Student: The target is NADH-quinone oxidoreductase subunit E from Alteromonadales.

Target sequence: MTLANEIPTNETVELSDVEKAQIDTLLLKTPYTSGASIDALKIIQNHRGWVSDGSLLALALYLNLPLADLDSLATFYNLIFRQPVGKVVLHPCDGISCDLMGGQKIRQCLNKQLKITNGQTTDDNQFTLIPLPCLGACDKAPVMIANETLFELIQAENLPLILNNLIKEKST

Starting minibinder: DALREENIRRLEELAAILEEILRVDPGNRRIRHNYRFAQEILRELRAGKPRYSPAELQEFGRYMLRKARAEREALRHR

The predicted pose of the binder on its target:
Amino acid sequence: MTLANEIPTNETVELSDVEKAQIDTLLLKTPYTSGASIDALKIIQNHRGWVSDGSLLALALYLNLPLADLDSLATFYNLIFRQPVGKVVLHPCDGISCDLMGGQKIRQCLNKQLKITNGQTTDDNQFTLIPLPCLGACDKAPVMIANETLFELIQAENLPLILNNLIKEKST
Amino acid sequence: DALREENIRRLEELAAILEEILRVDPGNRRIRHNYRFAQEILRELRAGKPRYSPAELQEFGRYMLRKARAEREALRHR
């Protein structure tokens, strides 16, 4: 199976028994609320990699919620992926405090090195670039989150090594 | 029965719009996924074995068609 020619497919959009069990456990502790819906979306994403429109429908039916309401919530929460993403999702900070400390330069280097713009995925499906405006660590700017790891005090000359190491971790 | 035919027509329009988008943007994996899903639902509905109720298909079809029309319009403004 070659990654370059494969569309991520959910051959069935029905929730799996494992997904249902995790969602049921969540609902026992949390009534149907916006927070429980976000956590349910995270459960789907953890199993499937992203939340397709079909997966969204399956979850909306399971939770007995209007599809449009669930979609609005998923779209508002930046860490729910509504399209296929690469093996590593990069979240460089694009907040003004980070830009004062060189954050724009880091983002420009990422764009040039990866040959993509914001929201895009590299042709080899290794990286997706999704900047975030506040990472909560602007005192250590420039910052970036990748694979749920916070990178601080980033220097542009170290980006190729950082990116290569992230791919090595996903390859193992 | 009338809703079944309406759902078929709506899903056929959706599939046509998604195919149009894919001709302009053939690398769009999200749109390709949605196209495959729409075709699967159409196949089931035409075979008389839909996995979703007519009302559920109406809600999904209207939602998806609205989004697909908006995406096509955005492409036409480029």

All structures and outcomes here come from computation, not from laboratory measurement.

What happens when binder glutamate 59, in helix 3, changes to tyrosine?

Tutor: The edit is predicted to stabilize the complex. Glu59 hydrogen-bonds to the backbone of target Leu67. Tyr59 keeps that bond and also rests against target Leu57 and Leu67, so covering these hydrophobic side chains may explain the gain. This mutant becomes the baseline.

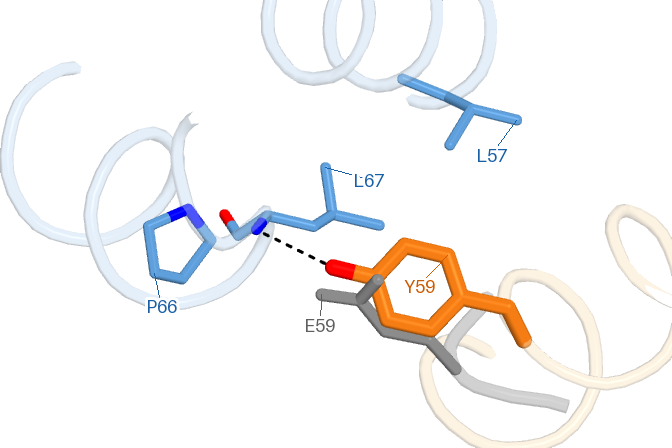
Glutamate 59 to tyrosine beside target Leu57, Pro66 and Leu67, with the old side chain gray, the new one orange and target residues blue. Only one of the repeated predictions is pictured each time, with dashes for its possible hydrogen bonds; the text goes by what most predictions agree on, which may be fewer bonds.

Student: And tyrosine 52 to tryptophan, in the binder's loop?

Tutor: That is expected to hurt badly. Both rings touch target Val13 and Leu57, but binder Arg30 loses contact with target Gln83, and binder Phe60 with target Gly54. The larger ring may disturb the fit elsewhere.

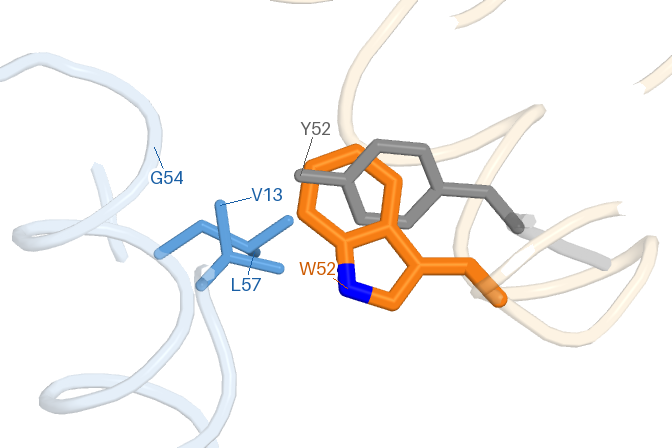
Tyrosine 52 to tryptophan near target Val13, Gly54 and Leu57.

Student: What about glutamate 56 to alanine, in helix 3?

Tutor: The prediction is a strongly destabilized complex. Glu56 only grazes target Leu61, and alanine makes no lasting contact. Such a small loss doesn't explain so large an effect.

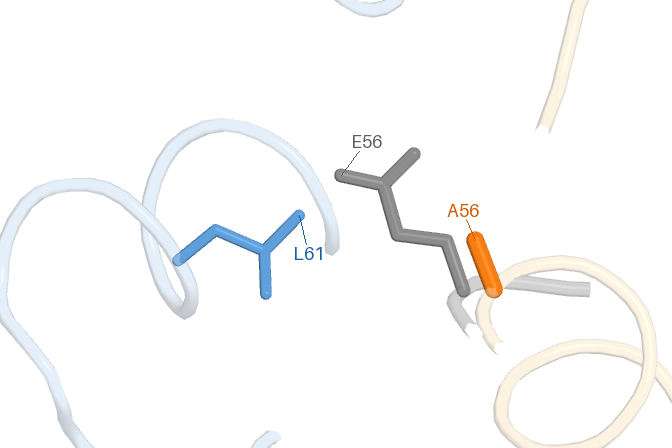
Glutamate 56 to alanine beside target Leu61.

Student: Suppose we combine arginine 30 to asparagine, arginine 51 to tryptophan, tyrosine 63 to arginine and lysine 67 to arginine.

Tutor: Together they are expected to hurt greatly, and the binder cannot be placed reliably. In the baseline, Arg30 in helix 2 touches target Gln83, and loop residue Arg51 hydrogen-bonds to the backbone of target Glu11. In helix 3, Tyr63 lies against target Leu67, Ala68 and Asp71, while Lys67 forms salt bridges with target Asp53 and Asp71. Any of these losses could matter.

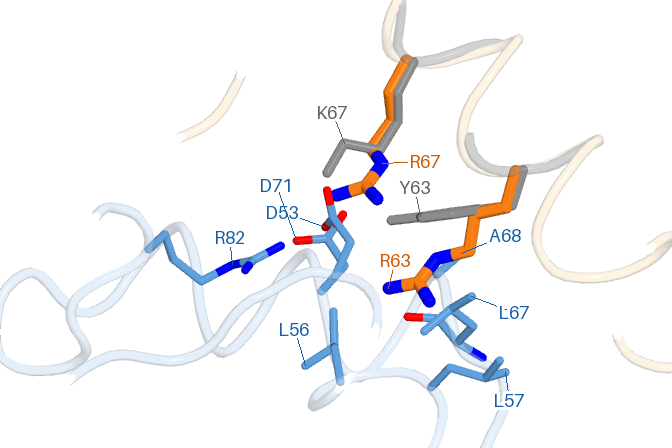
Tyrosine 63 to arginine and lysine 67 to arginine, overlaid on the baseline pose near target Asp53, Leu67, Asp71 and Arg82.

Student: How does tyrosine 59 to isoleucine fare?

Tutor: It is predicted to destabilize the complex sharply. Isoleucine keeps neither the contacts with the target leucines nor the backbone hydrogen bond. Glutamate and tyrosine both make that bond, which suggests that reach and a polar tip matter more here than hydrophobicity alone.

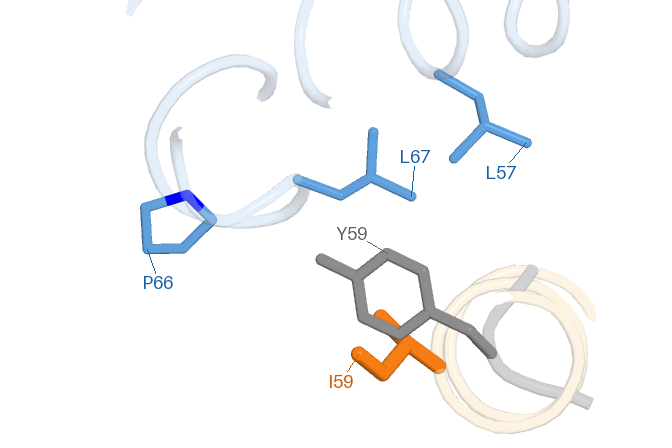
Tyrosine 59 to isoleucine near target Leu57, Pro66 and Leu67.

Student: What about arginine 29 to phenylalanine, phenylalanine 37 to methionine, tyrosine 59 to tryptophan and lysine 67 to glutamate?

Tutor: This set is expected to hurt severely, leaving the binding geometry uncertain. In helix 2, Arg29 normally touches target Pro84 and hydrogen-bonds to target Thr121 and Asn125, while Phe37 meets target Glu11. Tyr59's hydroxyl also disappears. Glutamate at binder position 67 would face the aspartates that lysine attracts, so repulsion is plausible, though no edit is isolated.

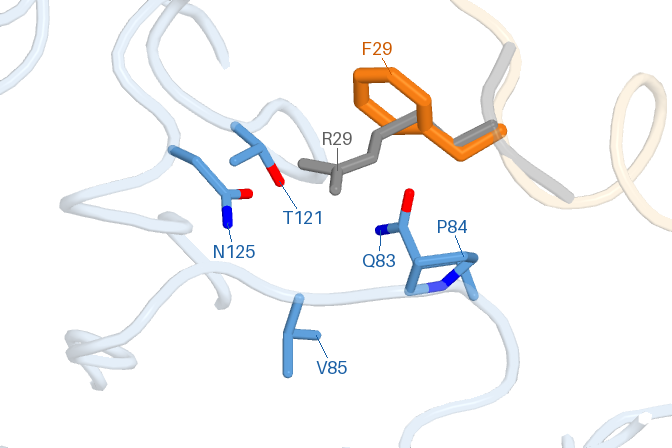
Arginine 29 to phenylalanine, overlaid on the baseline pose near target Pro84, Thr121 and Asn125.

Student: And arginine 30 to asparagine, phenylalanine 37 to methionine, arginine 51 to glutamate and glutamate 56 to asparagine?

Tutor: Strong destabilization is predicted, with no dependable placement. The original side chains reach target Gln83, Glu11, Val13 and, faintly, Leu61. Losing both arginines may be unfavorable against this acidic surface, but the edits can't be judged separately.

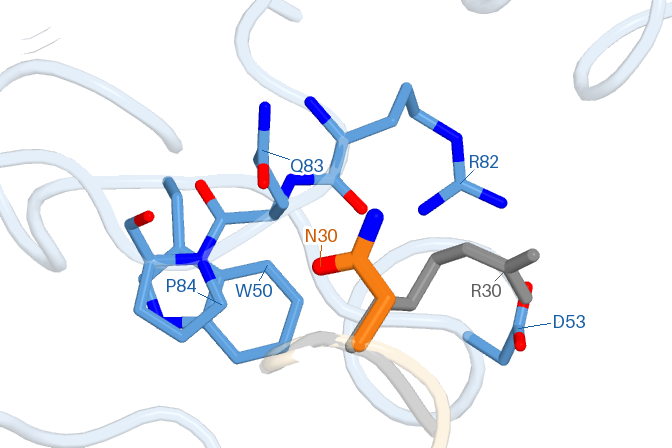
Arginine 30 to asparagine, overlaid on the baseline pose near target Trp50, Asp53 and Gln83.

Student: What does glutamate 40 to threonine do in helix 2?

Tutor: It is expected to hurt a great deal. Glu40 merely brushes target Glu11, yet the mutant has no well-defined position on the target. The contacts don't explain this, although threonine's branched side chain generally suits helices less well.

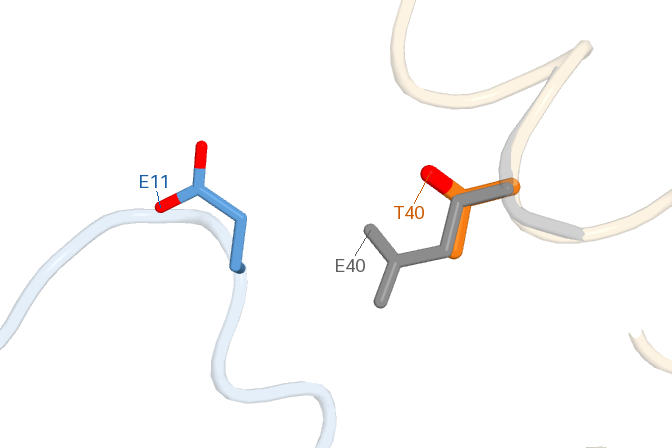
Glutamate 40 to threonine beside target Glu11.

Student: Take arginine 29 to alanine, histidine 33 to aspartate, glutamate 40 to arginine and tyrosine 63 to phenylalanine.

Tutor: The combination is predicted to destabilize the complex, though less drastically. Ala29 still touches target Pro84 but loses arginine's hydrogen bonds. Asp33, in helix 2, stays against target Trp50 without histidine's bond to target Glu11, while Arg40 bonds to that residue's backbone. Phe63 keeps the ring contacts but cannot hydrogen-bond to target Asp71. The binder shifts, and its new contacts apparently don't repay the losses. The baseline still carries only the Tyr59 edit.

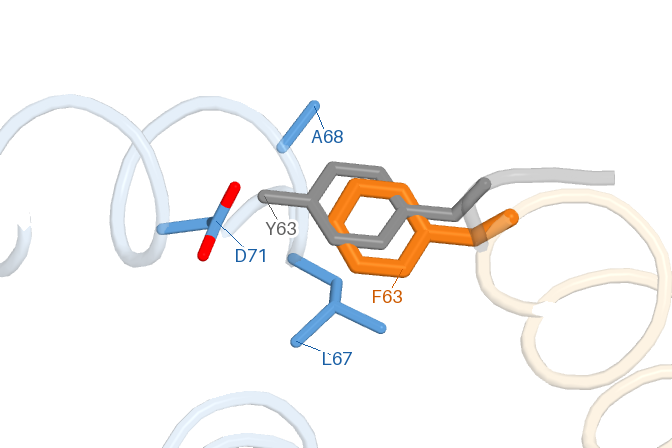
Tyrosine 63 to phenylalanine near target Leu67, Ala68 and Asp71.

Student: What about histidine 33 to glutamate alone?

Tutor: On this baseline, it is expected to hurt badly. His33 rests on target Trp50 and hydrogen-bonds to target Glu11, whereas the mutant finds no reliable fit. A negative charge beside Glu11 may be unwelcome in this arrangement.

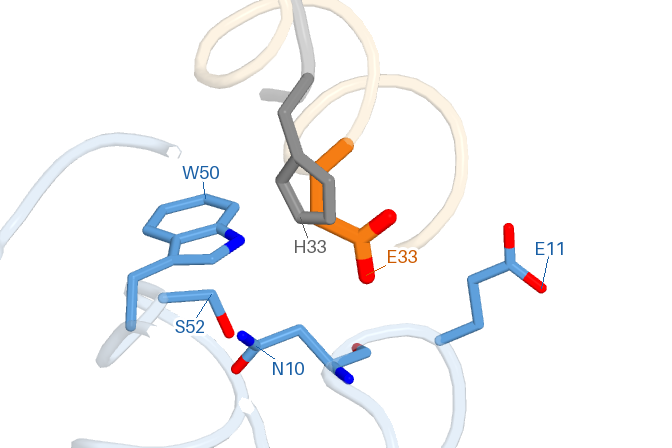
Histidine 33 to glutamate near target Asn10, Glu11, Trp50 and Ser52.

Student: And arginine 29 to phenylalanine, arginine 30 to aspartate, tyrosine 63 to phenylalanine and methionine 64 to alanine?

Tutor: These are predicted to destabilize the complex greatly, and its structure becomes uncertain. They remove side-chain hydrogen bonding at binder positions 29 and 63, turn position 30 acidic, and shorten Met64, which reaches target Asp53 from helix 3. The cause could be shared.

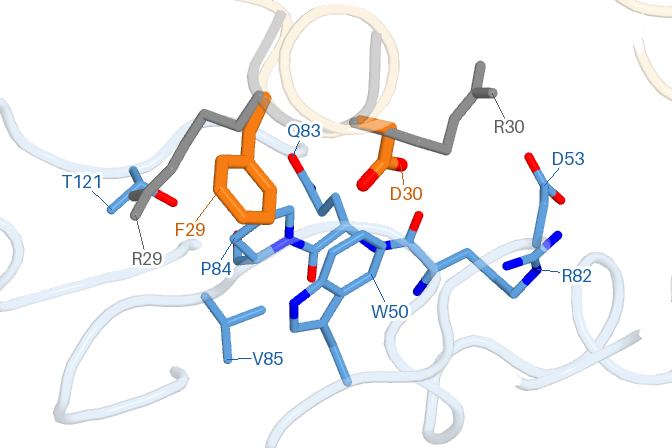
Arginine 29 to phenylalanine and arginine 30 to aspartate, overlaid on the baseline pose near target Trp50, Gln83 and Pro84.

Student: How about asparagine 34 to aspartate, in helix 2?

Tutor: Expect it to hurt severely, with no trustworthy pose. Asn34 hydrogen-bonds to target Asp53. Aspartate has nearly the same shape but replaces the amide donor with a negative charge, probably turning attraction into repulsion.

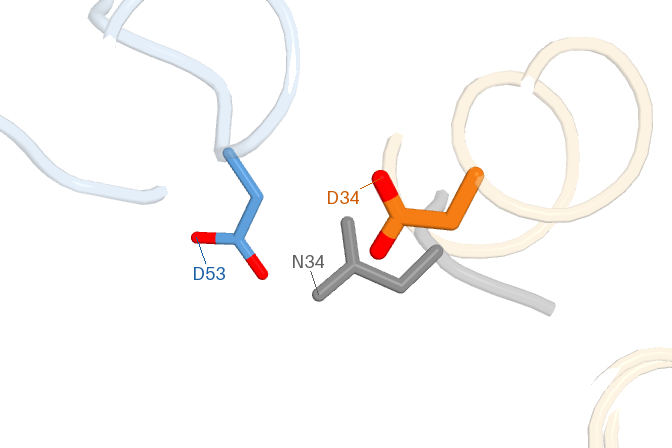
Asparagine 34 to aspartate beside target Asp53.

Student: Consider arginine 29 to lysine, phenylalanine 37 to leucine, tyrosine 52 to leucine and phenylalanine 60 to tyrosine.

Tutor: The complex is predicted to be far less stable, and the binder's placement is unresolved. Lysine may not reproduce Arg29's hydrogen bonds, and the leucines replace rings that touch target Glu11, Val13 and Leu57. Phe60, in helix 3, sits against target Asp53, Gly54 and Leu57, where a hydroxyl might not fit. Individual effects remain unknown.

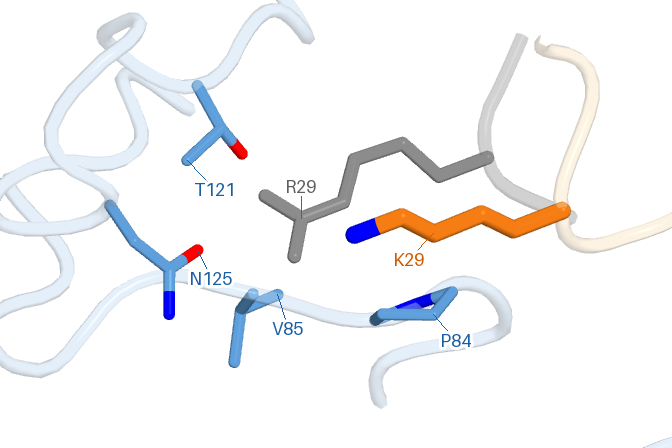
Arginine 29 to lysine near target Pro84, Thr121 and Asn125.

Student: What happens with lysine 67 to tyrosine?

Tutor: It is expected to hurt greatly, and no convincing arrangement emerges. Neutral tyrosine cannot make lysine's salt bridges with target Asp53 and Asp71. Those apparently outweigh any repulsion between lysine and nearby target Arg82.

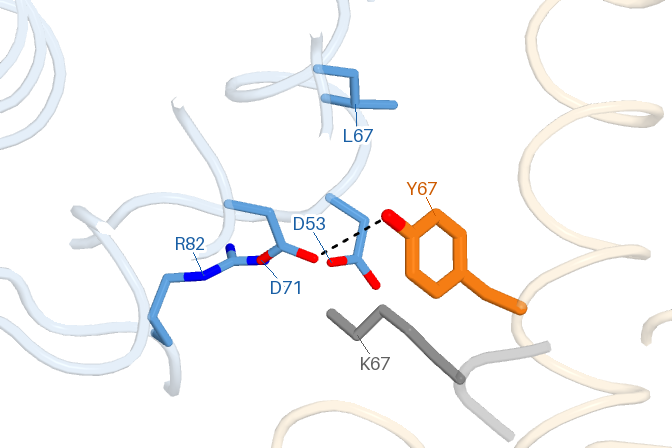
Lysine 67 to tyrosine near target Asp53, Asp71 and Arg82.

Student: And glutamate 56 to valine, phenylalanine 60 to tyrosine, tyrosine 63 to leucine and lysine 67 to asparagine?

Tutor: This mutant is predicted to destabilize the complex heavily, leaving its geometry in doubt. All the edits fall in helix 3, which spans target residues from Asp53 to Asp71. Losing Tyr63's ring and Lys67's charge could both contribute, as could the other edits.

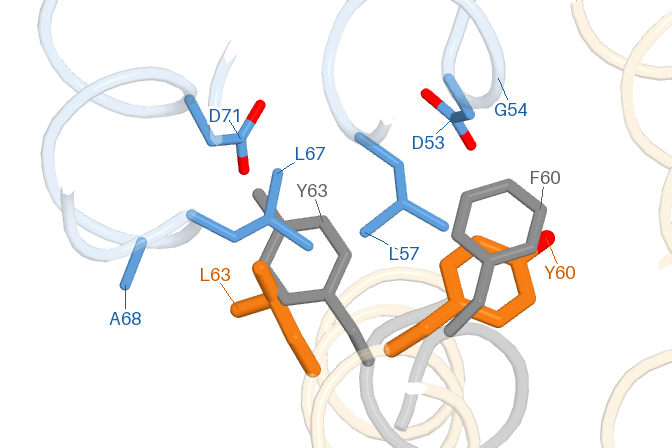
Tyrosine 63 to leucine and phenylalanine 60 to tyrosine near target Asp53, Leu57, Leu67 and Asp71.

Student: What about lysine 67 to arginine by itself?

Tutor: That is expected to hurt badly, again without a dependable pose, so positive charge alone seems insufficient. Arginine's broader tip may fit poorly between the target aspartates or come too close to target Arg82.

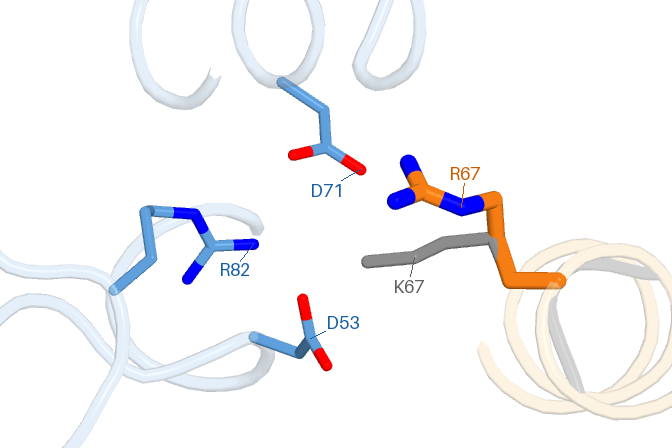
Lysine 67 to arginine, overlaid on the baseline pose near target Asp53, Asp71 and Arg82.

Student: Suppose we combine arginine 29 to alanine, histidine 33 to glutamate, tyrosine 59 to glutamate and tyrosine 63 to phenylalanine.

Tutor: Together they are predicted to stabilize the complex, and this becomes the baseline. The binder shifts. Ala29 retains contact with target Pro84, and Glu33 lies against target Asn10, Glu11 and Trp50 despite Glu11's like charge. The restored Glu59 keeps the backbone bond to target Leu67, and Phe63 loses its hydrogen bond but adds contact with target Asp53. Binder Arg36 replaces Arg51 in bonding to the backbone of target Glu11. Since Glu33 alone is expected to hurt, the shift may accommodate it, but no single edit earns the credit.

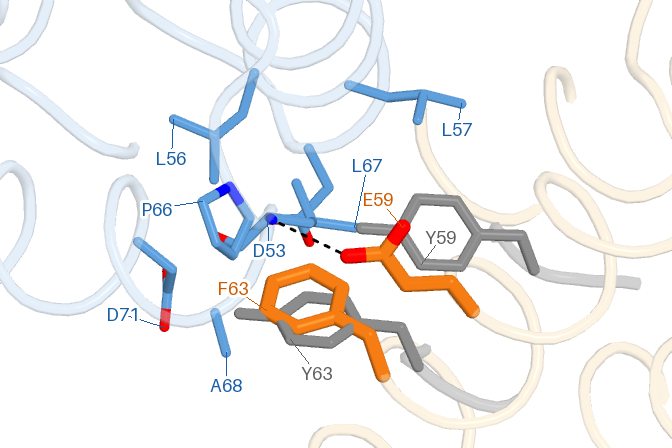
Tyrosine 63 to phenylalanine and tyrosine 59 to glutamate near target Asp53, Leu57, Leu67 and Asp71.

Student: And methionine 64 to phenylalanine?

Tutor: The edit is expected to hurt severely, and the binder's position becomes unreliable. Flexible Met64 fits against target Asp53, where a rigid ring may crowd the interface.

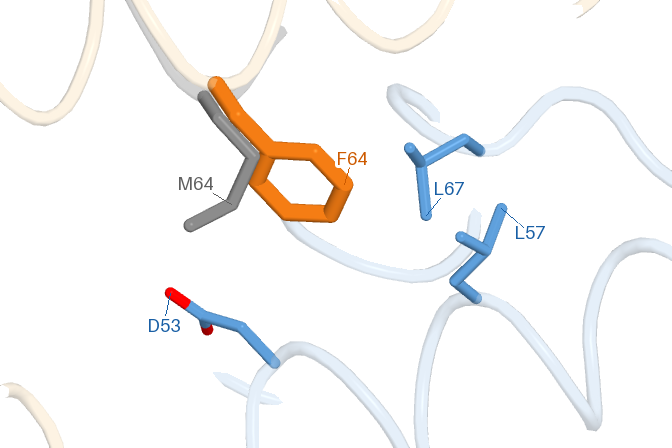
Methionine 64 to phenylalanine near target Asp53, Leu57 and Leu67.

Student: Which design is best overall?

Tutor: The one carrying Ala29, Glu33 and Phe63, with position 59 back to glutamate. It is predicted to form a much more stable complex than the start, with a confidently modelled interface.

Its sequence is: DALREENIRRLEELAAILEEILRVDPGNARIRENYRFAQEILRELRAGKPRYSPAELQEFGRFMLRKARAEREALRHR

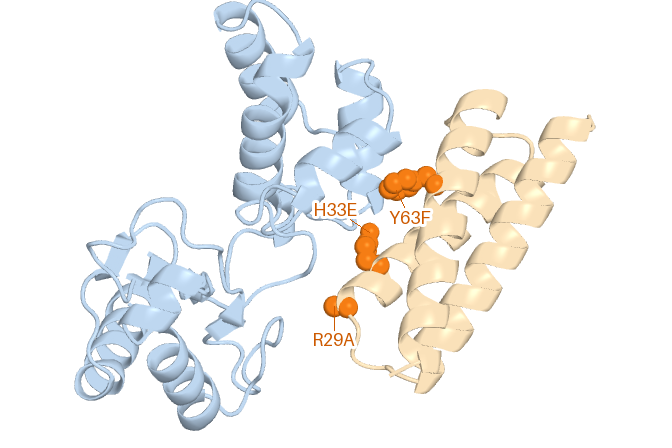
The final complex, with the target pale blue, the binder pale orange and side chains differing from the start as orange spheres.

Student: So what does this target want from a binder?

Tutor: The predictions favor a neutral hydrogen-bond donor at binder position 34 for target Asp53, and specifically lysine at 67 for target Asp53 and Asp71, with flexible methionine at 64. Binder rings at 37, 52, 60 and 63 cover the patch around target Val13, Leu57, Leu61 and Leu67. Position 59 suits a long side chain that bonds to the backbone of target Leu67, while binder Arg30, Arg36 and Arg51 reach target Trp50, Glu11 and Glu14, respectively.

They disfavor an acid at binder position 34, larger rings at 52 or 64, isoleucine at 59, and alanine or threonine replacing Glu56 or Glu40, respectively. Glutamate at 33 is favored only alongside its accompanying edits, in the shifted pose.